Designing a minibinder against a bacterial dUTPase

The starting design is a helical minibinder of 80 residues. It lays its first two helices, and the loop between them, across a patch of strands and loops on its target, a bacterial deoxyuridine 5'-triphosphate nucleotidohydrolase (dUTPase). All structures and binding outcomes here are computed predictions, not measurements.

Target sequence: MKFFCKLESGSSLPEYATSGASGADVRANISEPIAILPGQRALIPTGISVDIPHGYEIQVRSRSGLAVKYGVIVLQSPGTVDADYRGEIRVILANLGESTFIVEPGMRIAQLVVAKVEQVSFVETQEELTATARGTGGFGHTGEC

Starting design: GEEAAVRAFERFLERNPIAHLGAEDLRALGEALARTLKEEFSPRELDFLARYIEENIGRYSAEEEAAGAFKERLVRELRR

Computed backbone of the complex, before any changes:
Amino acid sequence: MKFFCKLESGSSLPEYATSGASGADVRANISEPIAILPGQRALIPTGISVDIPHGYEIQVRSRSGLAVKYGVIVLQSPGTVDADYRGEIRVILANLGESTFIVEPGMRIAQLVVAKVEQVSFVETQEELTATARGTGGFGHTGEC
Amino acid sequence: GEEAAVRAFERFLERNPIAHLGAEDLRALGEALARTLKEEFSPRELDFLARYIEENIGRYSAEEEAAGAFKERLVRELRR
Repeated sequence: MKFFCKLESGSSLPEYATSGASGADVRANISEPIAILPGQRALIPTGISVDIPHGYEIQVRSRSGLAVKYGVIVLQSPGTVDADYRGEIRVILANLGESTFIVEPGMRIAQLVVAKVEQVSFVETQEELTATARGTGGFGHTGEC
Repeated sequence: GEEAAVRAFERFLERNPIAHLGAEDLRALGEALARTLKEEFSPRELDFLARYIEENIGRYSAEEEAAGAFKERLVRELRR
């Protein structure tokens, strides 16, 4: 399956690091470094726009390495890129660490995860919901006659 | 060109005001900017920029200690 992308100058396509990777790495498309002080956030452009097919979304997720080493995460996590959005994907990085984090040009700042999504009708009911083993303690116990 | 290098420096300072940053942050920012500029500009352009910064950093920050710390680190890295 192919998702078609438009790239601004200086950007590159998202890349899966391995054949088993769930997310494709995306890089900062900035001309100069951006400092994110402790407790602050910044909106980082990627230079990537994607023609997302109906029934899919792109999730913007943190890179575990940045989270562990620096306390840097994607603030809206997962960020949601809807199927009808054609604008640039931008990443909100938040610094939960104690030191200033510097985003450099071309740095891998997030990963993109393609996911199927369903839109449903939510309908109110006045009836009891269906029973489950977890319910109010009914099903899951060994019953006695 | 040399003018483009000055403009890159000016854009960086607009995005990252230095007046209220601690010395460690200023050194880290100077190093990061130098790495970026070295990838985009020739040694001649970087030497021009280093001299420009030495002469003009006061135009970009009213706080002389912050300006001095940032200038020292950035100029040193541009000349490596």

From the binder's first helix, Arg11 forms a salt bridge with target Glu32, Phe12 rests against target Glu32 and Pro33, and Arg15 lies on target Ile34. In the binder's loop, Asn16 hydrogen-bonds to the target backbone at Pro33 and Ala35, and Leu21 meets target Leu37.

Along the binder's second helix, Asp25 hydrogen-bonds to target Thr100, Leu29 covers target Ala35 and Ile102, and Ala32 sits against target Pro33, Ile102 and Glu104. Further on, Arg35 pairs with target Glu104, and Thr36 touches target Pro33 and Pro105. Each trial alters the working design, meaning the best so far, and is judged against it. Substitutions always refer to the binder.

What does A32R do in the second helix? It makes binding less likely, by the model. Alanine's methyl group fits against target Pro33, Ile102 and Glu104, while the variant cannot be placed reliably. Arginine could in principle pair with the glutamate, but it probably lacks the room.

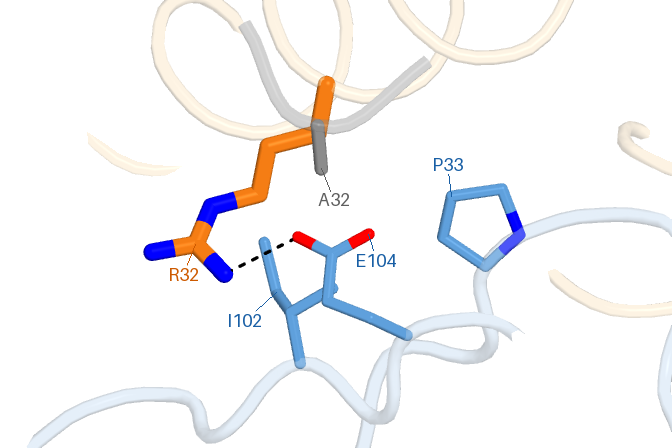
A32R beside target Pro33, Ile102 and Glu104, with the old side chain gray, the new one orange and target residues blue. In every panel, a dashed line is a polar contact in that particular model; the text counts only contacts that most of the models share.

How does L29P fare in the same helix? The model finds this variant far less likely to bind. Leucine supplies nonpolar contact with target Ala35 and Ile102. Proline is shorter and lacks the amide hydrogen that a helix uses, so both packing and helix shape may suffer.

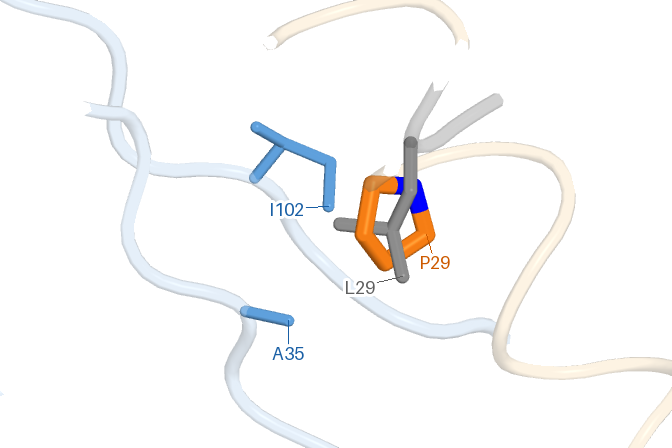
L29P with target Ala35 and Ile102.

What follows from combining R15E and E72L? Predicted binding becomes far less likely. Binder Arg15 lies against target Ile34, whereas Glu72, in the binder's fifth helix, has no lasting target contact. No dependable complex emerges, and this trial alone cannot divide the blame.

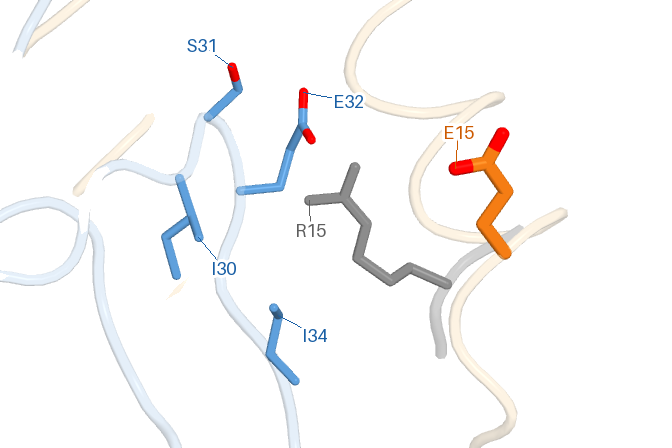
R15E laid onto the earlier design's pose, with target Ile30, Ser31, Glu32 and Ile34.

And R15E by itself? The design is less likely to bind, by the model, though the drop is smaller. Glutamate may cover target Ile34 poorly and bring a repelling charge near target Glu32. The comparison suggests that E72L adds harm in the pair, for reasons the contacts do not reveal.

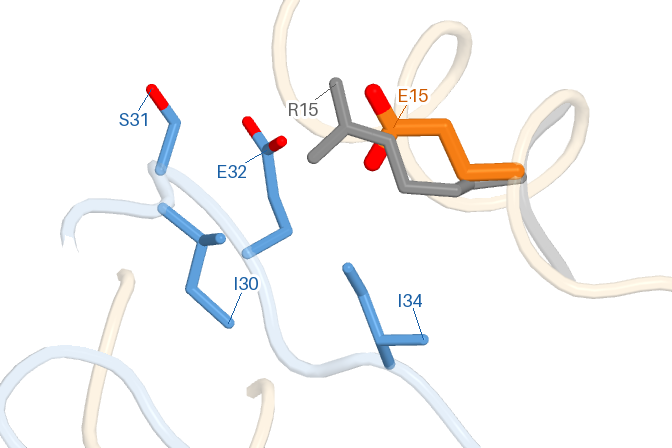
R15E near target Ile30, Ser31, Glu32 and Ile34.

What happens with R11K and L33I together? The modelled chance of binding falls. Binder Arg11 makes a salt bridge to target Glu32, and binder Leu33 only grazes target Pro33. Lysine keeps the charge but loses arginine's forked hydrogen-bonding group, while isoleucine branches closer to the backbone. Either difference could matter.

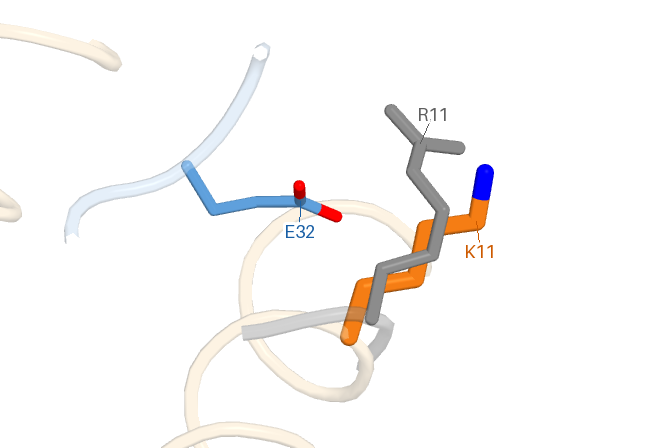
R11K with target Glu32.

What comes of E63L, in the fourth helix? This variant is more likely to bind, by the model, and becomes the working design. Neither side chain makes steady contact with the target. Elsewhere, binder Leu33 settles against target Pro33, and binder Ala32 loses touch with target Ile102. Leucine might subtly adjust the fold, but the contacts do not explain the gain.

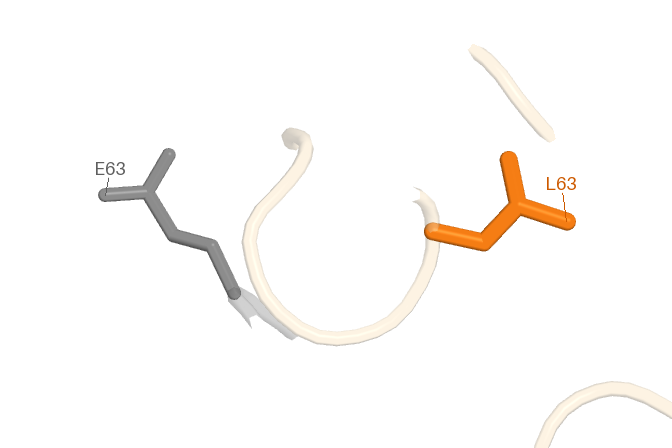
E63L, with the old binder laid onto the new pose and no target residue near enough to draw.

How does the design respond to P17Y in the loop? It is far less likely to bind, according to the model. In the working design, Pro17 leans on target Leu37, and with tyrosine no trustworthy pose is found. Proline's rigid ring may shape the loop for contact, a job that a large aromatic on a freer backbone would do poorly.

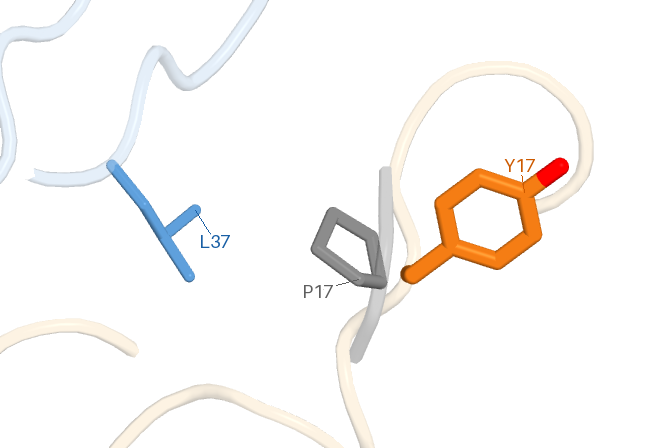
P17Y beside target Leu37.

What does reversing a charge with E40R do? It raises the predicted likelihood of binding and is carried forward with E63L. The glutamate, in the second helix, has no regular partner on the target. Arginine hydrogen-bonds to the backbone of target Ser31 and forms a salt bridge with target Glu32, so the gain plausibly comes from offering this acidic spot a long, positive side chain.

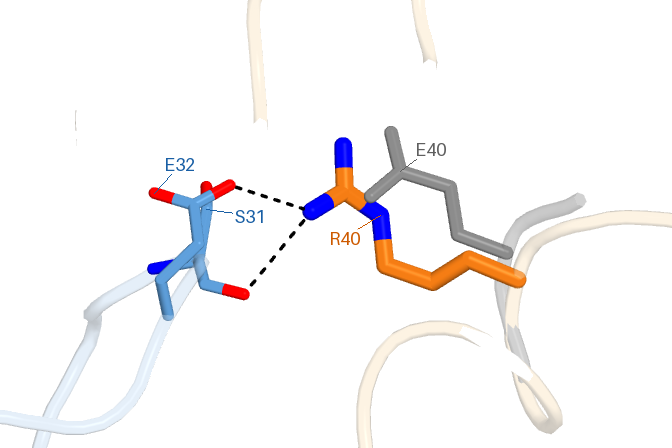
E40R with target Ser31 and Glu32.

What if R11K is paired with F12Y? By the model, binding is far less likely. Both original residues touch target Glu32, and binder Phe12 also covers target Pro33. Tyrosine's hydroxyl may be hard to accommodate there, or lysine may make a poorer salt bridge. Neither substitution is tested alone.

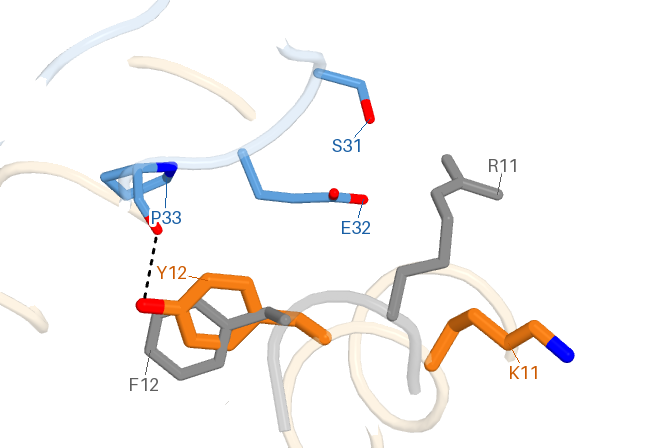
F12Y and R11K with target Ser31, Glu32 and Pro33.

How do R11A and L21E fare together? They leave the design far less likely to bind in the model. Alanine cannot reproduce the salt bridge from binder Arg11 to target Glu32, and glutamate puts a charge where binder Leu21 meets the nonpolar target Leu37. Both are plausible costs, in unknown shares.

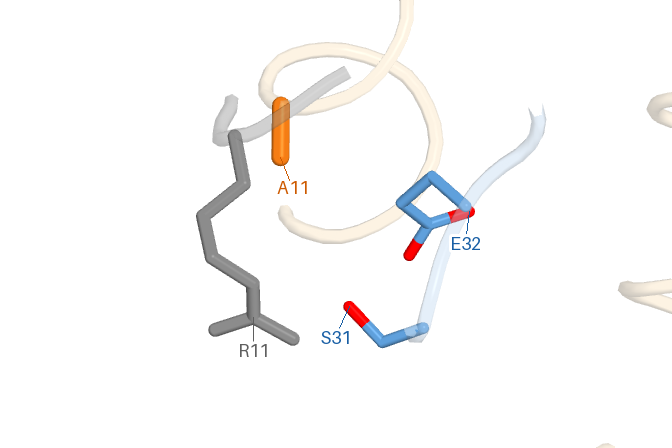
R11A near target Ser31 and Glu32.

What is the effect of L33Y? The computed likelihood of binding drops sharply. Binder Leu33 by now rests against target Glu32 and Pro33, and the variant has no well-defined placement. Tyrosine's long, rigid ring probably fits badly there. The earlier pair containing L33I is consistent with a preference for leucine's shape, without proving it.

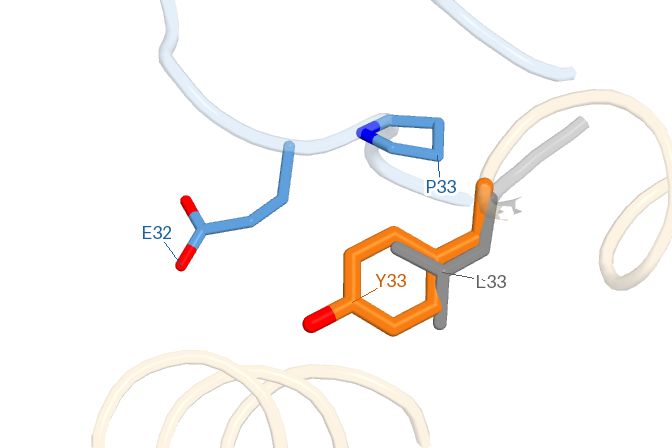
L33Y with target Glu32 and Pro33.

What do D25S and R35W do to the design? The model rates it far less likely to bind. Binder Asp25 hydrogen-bonds to target Thr100, and binder Arg35 pairs with target Glu104. Serine may be too short for the first link, and tryptophan has no charge for the second, but their effects cannot be separated.

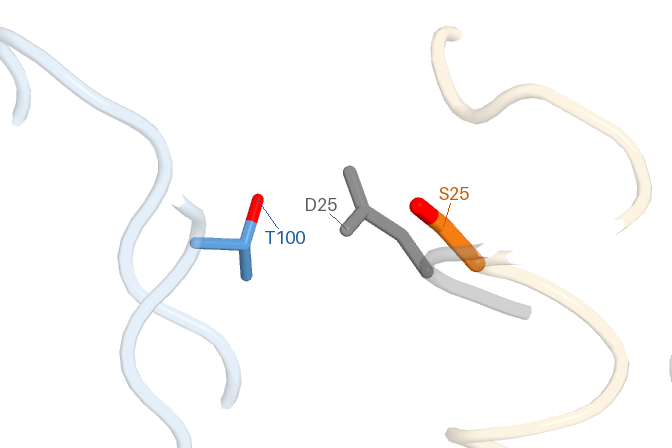
D25S laid onto the earlier design's pose, with target Thr100.

Where do A8S and H20Q lead? Binding becomes more likely, by the model, and both join the working design. Ala8, in the binder's first helix, already touches target Glu32, and serine keeps that contact while adding a hydrogen bond. At binder position 20, histidine and glutamine alike merely brush target Leu37. The new hydrogen bond is a reasonable explanation, though the credit belongs to the pair.

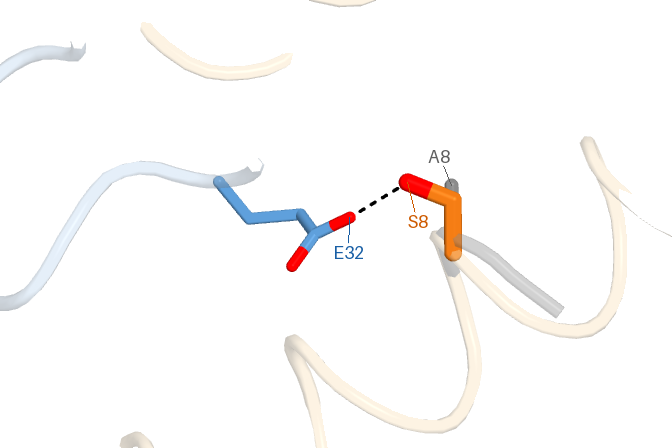
A8S beside target Glu32.

What results from F12Y with L29K? The variant is predicted to be far less likely to bind. Binder Phe12 lies on target Glu32 and Pro33, and binder Leu29 on target Ala35 and Ile102. Both substitutions add polar groups that may be costly to bury. Each pair containing F12Y fares badly, but its partner could be responsible each time.

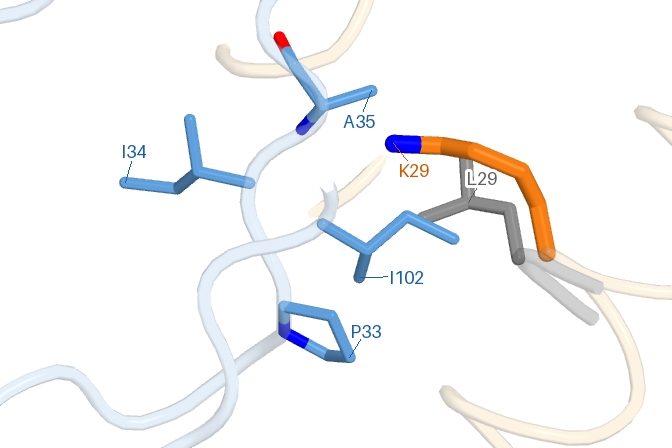
L29K laid onto the earlier design's pose, with target Pro33, Ile34, Ala35 and Ile102.

What about R11N with A32Y? The chance of binding is much lower in the model. Neutral asparagine cannot keep the salt bridge from binder Arg11 to target Glu32. Tyrosine must also fit where binder Ala32 sits against target Pro33 and Glu104. Crowding would agree with the A32R result, although it is not isolated here.

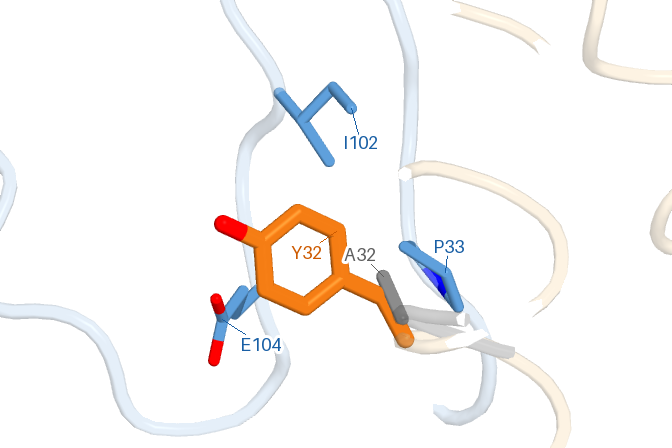
A32Y with target Pro33, Ile102 and Glu104.

How does L29F compare with the working design? It is far less likely to bind, by the model. Phenylalanine is nonpolar, like the leucine that covers target Ala35 and Ile102, yet no reliable arrangement is found for it. Taken with the proline and lysine variants, this suggests that the site needs leucine's size and shape as well as its hydrophobicity.

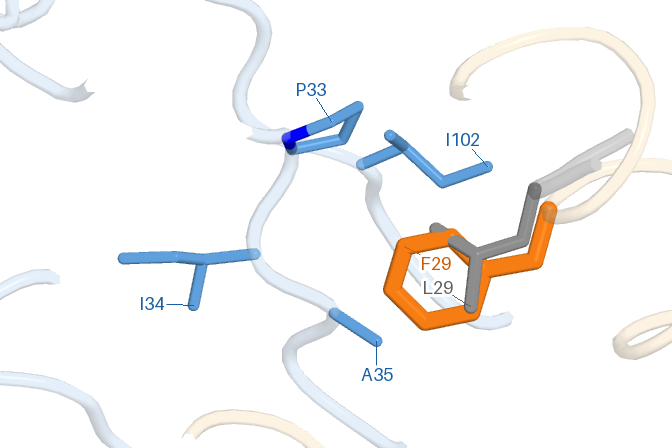
L29F with target Pro33, Ile34, Ala35 and Ile102.

What do T36S and K38R bring to the second helix? Together they make the design more likely to bind, by the model, and both are kept. Binder Thr36 touches target Pro33 and Pro105, whereas serine retains only Pro105, and binder Leu29 now reaches target Pro33. Neither lysine nor arginine at binder position 38 engages the target steadily. A smaller residue at 36 may let the helix settle differently, but neither substitution can be credited alone.

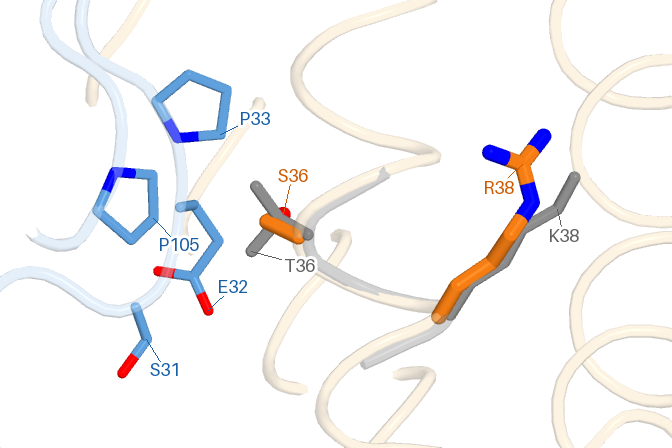
T36S and K38R with target Ser31, Glu32, Pro33 and Pro105.

The best design overall carries A8S, H20Q, T36S, K38R, E40R and E63L. By the model, it is far more likely to bind than the starting design, and its interface is predicted with confidence.

Final design: GEEAAVRSFERFLERNPIAQLGAEDLRALGEALARSLRERFSPRELDFLARYIEENIGRYSALEEAAGAFKERLVRELRR

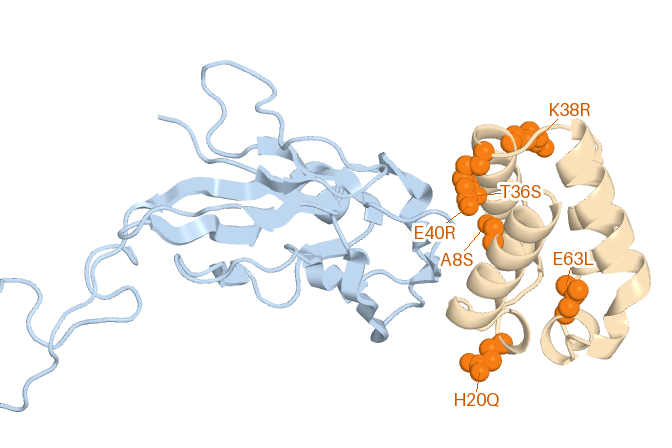
The whole final complex, with the target pale blue, the binder pale orange and side chains that differ from the start as orange spheres.

The predictions favor a binder that surrounds target Glu32 with positive charges and hydrogen-bond donors. In the final design, binder Arg11, Arg15 and Arg40 all form salt bridges to it, and Ser8 adds a hydrogen bond. The binder also retains polar links from Asn16 to the target backbone, from Asp25 to target Thr100 and from Arg35 to target Glu104, though none of these three is tested alone.

Across target Pro33, Ala35, Leu37 and Ile102, the predictions favor closely fitted nonpolar residues on the binder: phenylalanine at 12, proline at 17, leucines at 21, 29 and 33, and a small alanine at 32. Serine at binder position 36 suffices against target Pro105. They disfavor extra bulk at binder positions 17, 29, 32 and 33, proline at 29 and a negative charge at 15. On the weaker evidence of paired substitutions, they also argue against replacing binder Arg11 or putting polar groups into the nonpolar contacts.